# Nanobody design against a bacterial mRNA interferase

The site on this bacterial mRNA interferase posed a mixed chemical problem. Leucine, tyrosine and proline side chains offered nonpolar surface, but they lay among lysines, an arginine and small polar residues, spread mostly over strands and loops. A nanobody had to cover the greasy parts while accommodating the charges and backbone groups around them.

Target sequence: MKEDWIYKRGDLYYANLNPYFGSEQGGTRPVLVLQNNVGNFFCPTLIVAPLTSKWIKKKEQPTHYALESVPELGLKSVVLLEQIKTIDKRRVLSYIGRVSREEMRAIDDALQVSLDIHIPEEMEAP

Starting nanobody sequence: EVQLVESGGGVVQPGGSLRLSCVASRIIVSENYMAWYRQTPGNQRDWLATIDNDGIISYADSVKGRFTVSRDNAKNTVYLQMNSLRPEDTALYYCRDMTYNYWGQGTLVTVSS

Predicted structure:
Amino acid sequence: MKEDWIYKRGDLYYANLNPYFGSEQGGTRPVLVLQNNVGNFFCPTLIVAPLTSKWIKKKEQPTHYALESVPELGLKSVVLLEQIKTIDKRRVLSYIGRVSREEMRAIDDALQVSLDIHIPEEMEAP
Amino acid sequence: EVQLVESGGGVVQPGGSLRLSCVASRIIVSENYMAWYRQTPGNQRDWLATIDNDGIISYADSVKGRFTVSRDNAKNTVYLQMNSLRPEDTALYYCRDMTYNYWGQGTLVTVSS
């Protein structure tokens, strides 16, 4: 990425996740930025979830989300919210696109499942 | 630095076949997400197919069943086999490395009687 690039929550990038071990989703693959935009601006790192295309024939899980709003992916892909990781911005290779606001809300539900987070109803109001 | 060179375009009759090649330098096609696009004059480039680093392939509905992507890792080459060609397949065809966002120069395919 160019040095003055601005990262945003909901952005998709190709990133190099090597090396990896065992069941980790590694290799060069799409990642979804989950970090808040203050962190995206100031930190040298991003908090991301990897995508995979291998799941298509697998049983759906509550920490998985199948993306539909980013045609630039070119592959039917699923976000793996159980495999969140912190990466250095230098791992980012190229920009893909941005996930819609509607899908990000659904992704947030899967994140809450993955991290066992419960948000009180009074705090969920617009 | 990175070069993607498409070849195999030409003139063919409706119902015919062509095989396009994309030879890559300074990247390894089997480690990257590689794609084929096409473009008609005055229009955006249309996505046709992607092959990921695990060999999983996806196709646009307009070409599914007629076009096949493959690769030869020893030759660092991605192929597009185009069968049952139609006049609307007439376009400039591009190879793309999606991982690093590099484009080839394109190869022209003309389908006419």

Nothing was measured at the bench; all structures and effects on binding came from a model. Every swap was made in the binder and judged against the working design, meaning the best design up to that step. Residues were numbered sequentially along each chain, without an antibody numbering scheme.

Step 1. With p.Tyr100Arg, the predicted association of the binder with the target seemed to hold. Tyr100, in the binder's CDR3, had rested against target Leu93, and arginine did the same, presumably using the nonpolar stretch of its side chain. The contact did not appear to need an aromatic ring. With no clear gain, the working design kept tyrosine.

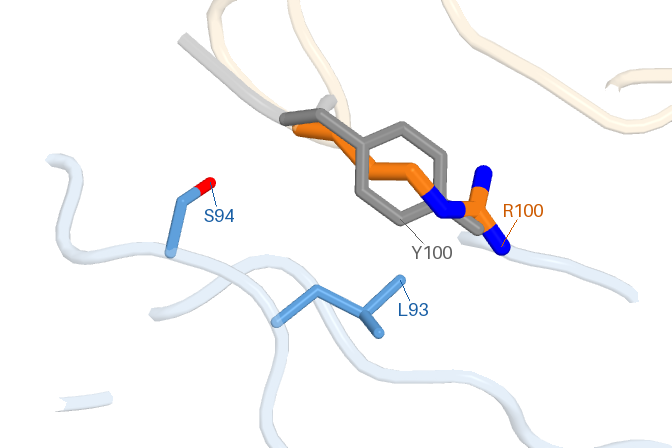
Close-up of p.Tyr100Arg near target Leu93 and Ser94, with the old side chain in gray, the new one in orange and target residues in blue. Throughout, dashed lines are the polar contacts of just the one model drawn; only those that persist from model to model count as bonds in the text.

Step 2. The effect of p.Asn53Asp/p.Ser58Pro on modelled target engagement was a large reduction. In the binder's CDR2, Asn53 had hydrogen-bonded to the backbone of target Thr28, and Ser58 had lain against target Leu75. The variant could not be placed reliably on the target. Aspartate lacks asparagine's side-chain hydrogen-bond donor, and proline constrains the backbone, so either swap could have been responsible. Neither was kept.

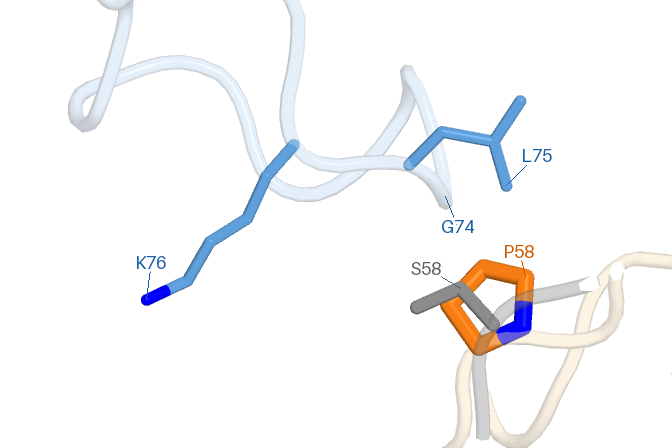
Close-up of p.Ser58Pro beside target Gly74, Leu75 and Lys76.

Step 3. According to the prediction, p.Asp52Asn made the binder better at holding the target. Asp52 in CDR2 had touched target Leu75 and hydrogen-bonded to target Ser53. Asparagine kept only the leucine contact, while binder Ser58 gained a hydrogen bond to the backbone of target Gly74. A neutral amide probably cost less to bury beside a leucine than a charged carboxylate did. The swap entered the working design.

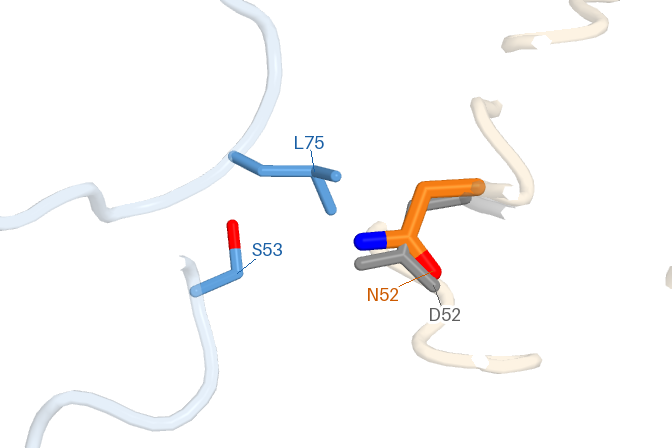
Close-up of p.Asp52Asn with target Ser53 and Leu75.

Step 4. With p.Ser58Glu, the computed association seemed to improve. This CDR2 position gave up its hydrogen bond to the backbone of target Gly74, and the longer glutamate lay along target Leu75 and Lys76. Binder Thr50 also came into contact with target Gly74. Extra reach and a negative charge near a lysine may both have helped, although no salt bridge to it appeared. Glu58 was carried forward with Asn52.

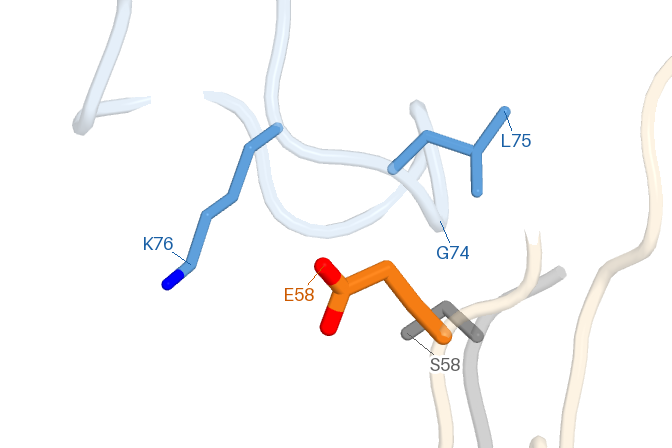
Close-up of p.Ser58Glu at the target loop containing Gly74, Leu75 and Lys76.

Step 5. For p.Glu58Tyr, predicted engagement fell far below that of the working design. Glutamate had fitted against target Leu75 and Lys76, whereas the tyrosine variant had no dependable position from which to read contacts. A rigid, bulky ring may have fitted this loop poorly, and the negative charge was gone as well. Glutamate stayed.

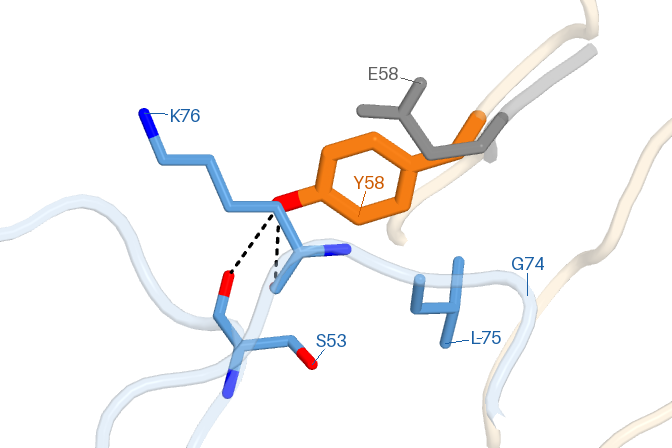
Close-up of p.Glu58Tyr with target Ser53, Gly74, Leu75 and Lys76.

Step 6. In the model, p.Tyr33Lys made the binder much worse at holding the target. Tyr33 in CDR1 had spanned target Tyr14, Pro30 and Leu75, a largely nonpolar cluster well suited to a broad ring. With lysine, no convincing complex emerged. A thin, charged chain was probably a poor cover for that surface, and the swap was dropped.

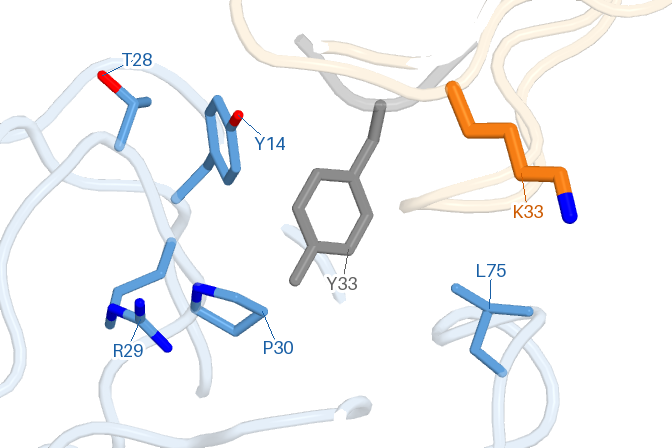
Close-up of p.Tyr33Lys among target Tyr14, Thr28, Arg29, Pro30 and Leu75.

Step 7. With p.Glu58Arg, the predicted association seemed to deteriorate sharply. Glutamate's fit against target Leu75 and Lys76 gave way to an uncertain placement of the whole binder. Repulsion between arginine and the target lysine was a plausible cause, but neutral tyrosine had also fared badly, so bulk or loss of the acid could have mattered too. The working design was unchanged.

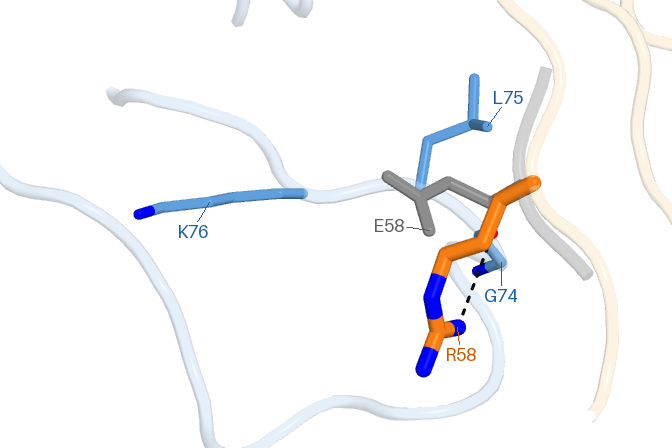
Close-up of p.Glu58Arg beside target Gly74, Leu75 and Lys76.

Step 8. The effect of p.Met98Tyr on computed engagement was a steep decline. In the working design, Met98 of CDR3 leaned on target Tyr14, and its backbone hydrogen-bonded to target Ser94. The model could not settle on a bound arrangement for the variant. Methionine can bend to fit against an aromatic neighbor, which a wider, stiffer tyrosine may have been unable to do here. Methionine was retained.

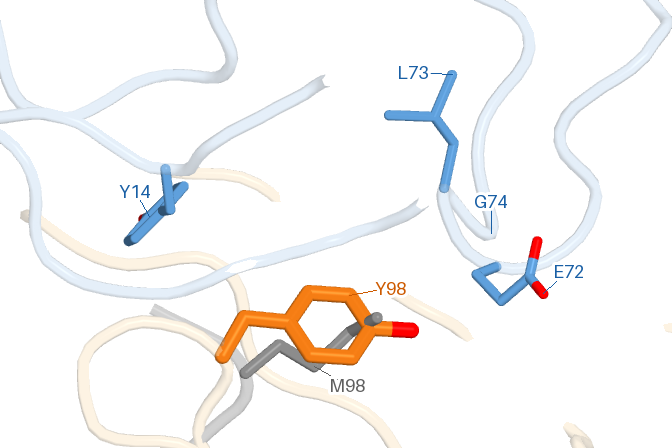
Close-up of p.Met98Tyr with target Tyr14, Glu72, Leu73 and Gly74.

Step 9. According to the prediction, p.Asp54Glu/p.Ile57Val made the binder worse at holding the target. Both positions lay in CDR2. Binder Asp54 had formed a salt bridge with target Lys54; glutamate still touched that lysine but paired its charge with target Arg29. Binder residue 57 only grazed target Leu75 before and after, and binder Thr50 lost contact with target Gly74. The longer acid may have shifted the loop, but the swaps were not tested separately. Both were discarded.

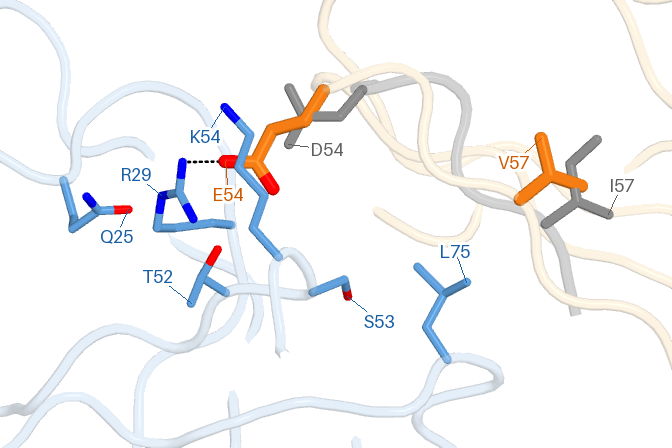
Close-up of p.Asp54Glu/p.Ile57Val with target residues including Arg29, Ser53, Lys54 and Leu75.

Step 10. With p.Met98His, the modelled association seemed to weaken greatly. The complex was too uncertain to show whether the contact with target Tyr14 or the backbone hydrogen bond to target Ser94 survived. Like tyrosine, histidine put a rigid ring with polar atoms in place of a pliable nonpolar chain, which suggested that this CDR3 position depended on methionine's shape or greasiness. The swap was not adopted.

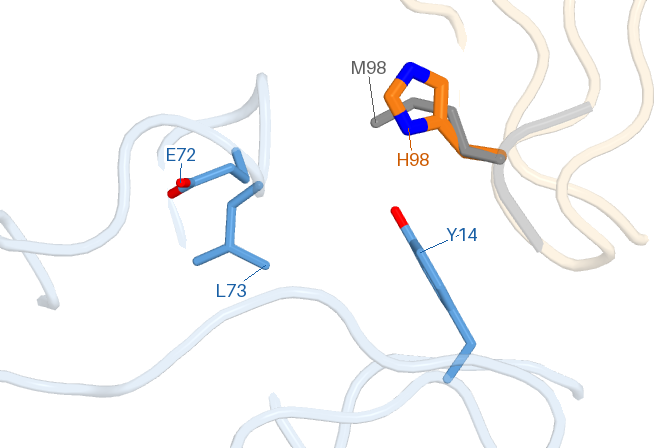
Close-up of p.Met98His near target Tyr14, Glu72 and Leu73.

Step 11. For p.Tyr33Leu, predicted engagement was far lower than in the working design. Binder Tyr33 had covered target Tyr14, Pro30 and Leu75, and the leucine variant yielded no trustworthy placement. Taken with the lysine result, this implied that nonpolar character alone was insufficient and that tyrosine's reach, flat ring or hydroxyl mattered. Tyrosine stayed.

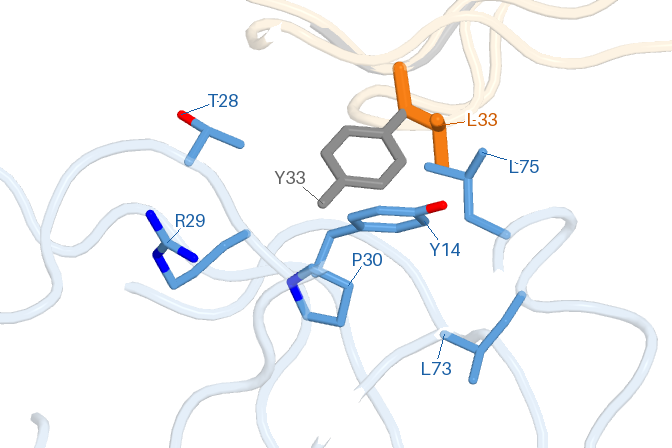
Close-up of p.Tyr33Leu, with the variant overlaid on the earlier design's pose, near target residues including Tyr14, Pro30 and Leu75.

Step 12. By the model's estimate, p.Glu31Ser/p.Ile57Leu made the binder better at holding the target. Before and after, residue 31 in CDR1 only brushed target Thr28, and residue 57 in CDR2 hardly met target Leu75. The visible gain lay elsewhere, in a hydrogen bond from binder Thr50 to the backbone of target Gly74. The swapped residues' own contacts did not explain the result, and neither swap could be credited alone. Both joined the working design.

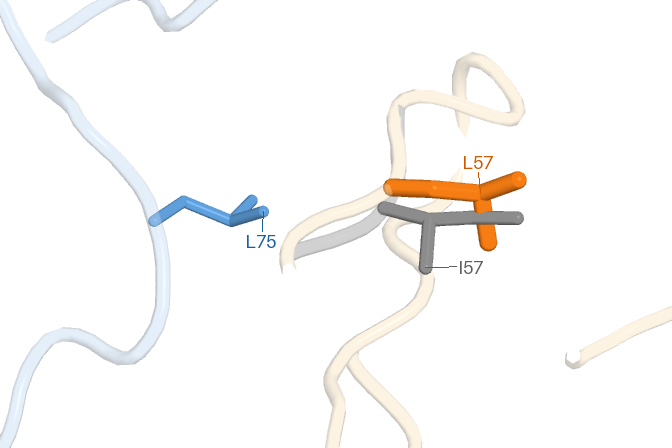
Close-up of p.Ile57Leu beside target Leu75.

Step 13. With p.Leu57Asn, the computed association seemed about the same. Asparagine, like leucine, sat at the very edge of target Leu75. A polar side chain was probably tolerated because this CDR2 position contributed little direct contact. The working design kept leucine.

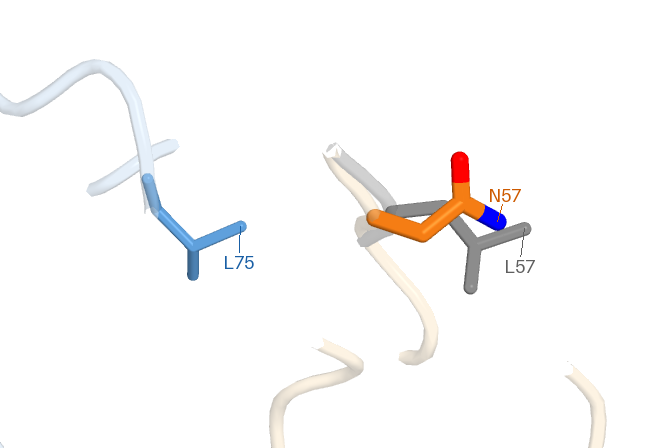
Close-up of p.Leu57Asn beside target Leu75.

Step 14. The effect of p.Ile56Asn on predicted engagement was a large loss. Ile56 in CDR2 had pressed against target Ser53 and Lys54, whereas asparagine reached only the serine. Lysine has a long hydrocarbon stem beneath its charge, and isoleucine probably covered that surface in a way a polar amide could not. Isoleucine was retained.

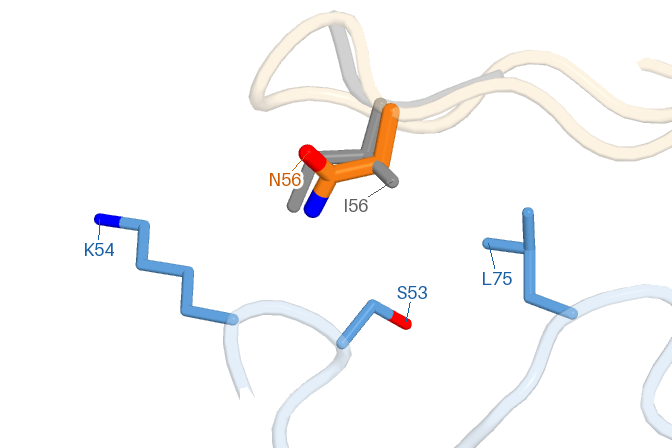
Close-up of p.Ile56Asn with target Ser53, Lys54 and Leu75.

Step 15. According to the prediction, p.Asn52Thr/p.Glu58Ser left the binder far worse at holding the target. Both CDR2 residues had rested on target Leu75 in the working design, and the variant's position could not be established. Serine undid the favorable swap of step 4, while branched threonine may have fitted differently from asparagine. Their shares of the loss were unknown, and neither was kept.

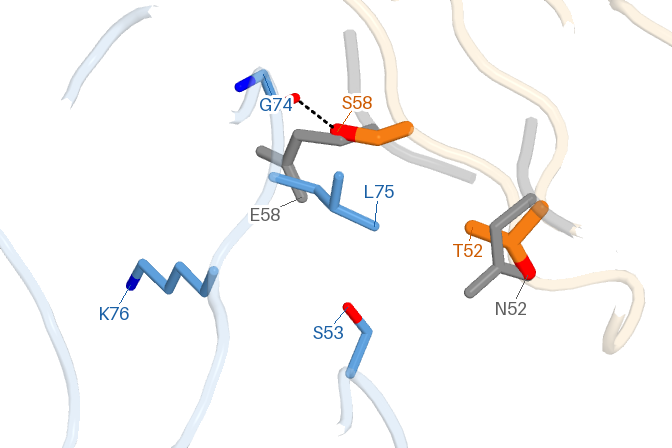
Close-up of p.Asn52Thr/p.Glu58Ser with target Ser53, Gly74, Leu75 and Lys76.

Step 16. With p.Thr99Ser, the modelled association seemed to deteriorate severely. Thr99 in CDR3 had touched target Thr28 and hydrogen-bonded through its backbone to target Ser94. Serine preserved these interactions, adding a contact with target Tyr14 and a hydrogen bond to target Thr28. The binder's Asn32 and the backbone of its Ser31 also bonded to that threonine, and binder Asp54 gained a salt bridge to target Arg29. However, binder Thr50 lost its hydrogen bond and packing with target Gly74, and binder Ile56 came away from target Lys54. Removing a methyl group may have tipped the binder toward the target's strands at the expense of more valuable loop contacts. Threonine stayed.

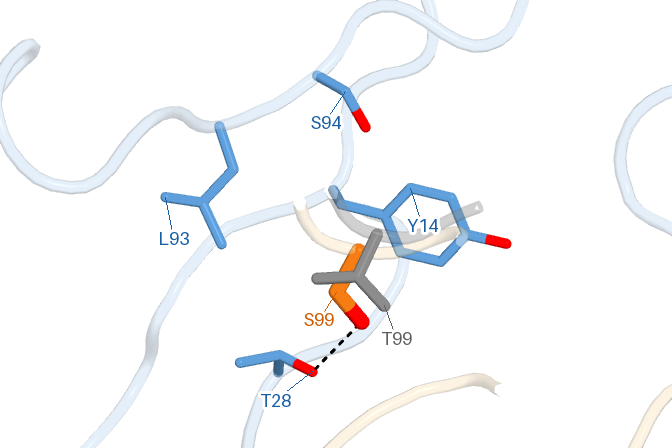
Close-up of p.Thr99Ser with target Tyr14, Thr28, Leu93 and Ser94.

Step 17. For p.Leu57Asp/p.Thr99Ser, computed engagement was greatly reduced relative to the working design. Binder residue 57 remained marginal to target Leu75, and binder Ser99 made the same contacts as in step 16. Binder Ser31 and Asn32 again gained hydrogen bonds to target Thr28, while binder Thr50 again parted from target Gly74. The serine swap had produced a large loss alone and could account for this one, leaving the aspartate's effect unresolved. Neither was carried forward.

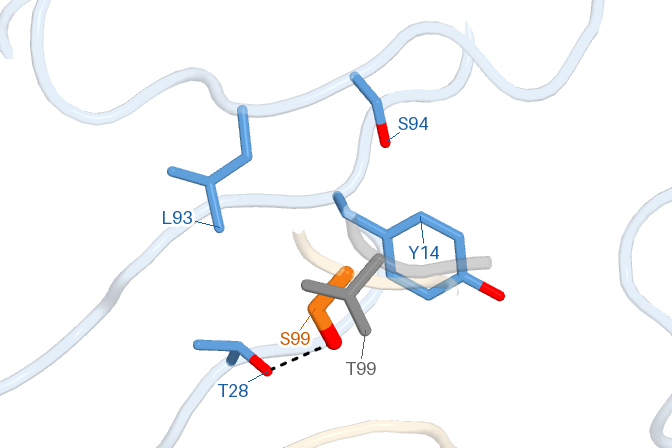
Close-up of p.Thr99Ser in the double variant, near target Tyr14, Thr28, Leu93 and Ser94.

The best design overall was the one from step 12, carrying p.Glu31Ser/p.Asp52Asn/p.Ile57Leu/p.Ser58Glu. It was predicted to be far better than the starting nanobody, with moderate confidence in the modelled interface.

Final nanobody sequence: EVQLVESGGGVVQPGGSLRLSCVASRIIVSSNYMAWYRQTPGNQRDWLATINNDGILEYADSVKGRFTVSRDNAKNTVYLQMNSLRPEDTALYYCRDMTYNYWGQGTLVTVSS

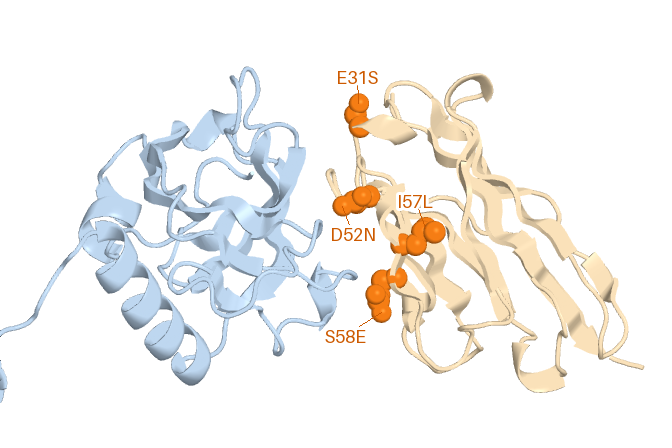
The whole final complex, with the target in pale blue, the binder in pale orange and side chains that differ from the start as orange spheres.

The predictions favored a binder that covered target Tyr14 and Pro30 while holding closely to the target's Gly74 and Leu75 loop. On the binder, this meant tyrosine at 33 and flexible, nonpolar methionine at 98. Around target Leu75, it meant neutral asparagine at 52 and glutamate at 58, with framework Trp47 against target Gly74 and binder Thr50 bonded to that glycine's backbone. Target Lys54 was best met by nonpolar Ile56 and, on less direct evidence, the short acid Asp54. Binder Asn53 bonded to the backbone of target Thr28, the CDR3 backbone bonded to target Ser94, and threonine was strongly preferred over serine at 99. Binder positions 57 and 100 tolerated asparagine and arginine, respectively.

The predictions disfavored lysine or leucine at binder position 33, a polar amide at 56, bulky or positive side chains at 58, and polar rings at 98. They also weighed against gaining hydrogen bonds around target Thr28 when the binder's contact with target Gly74 was lost in exchange.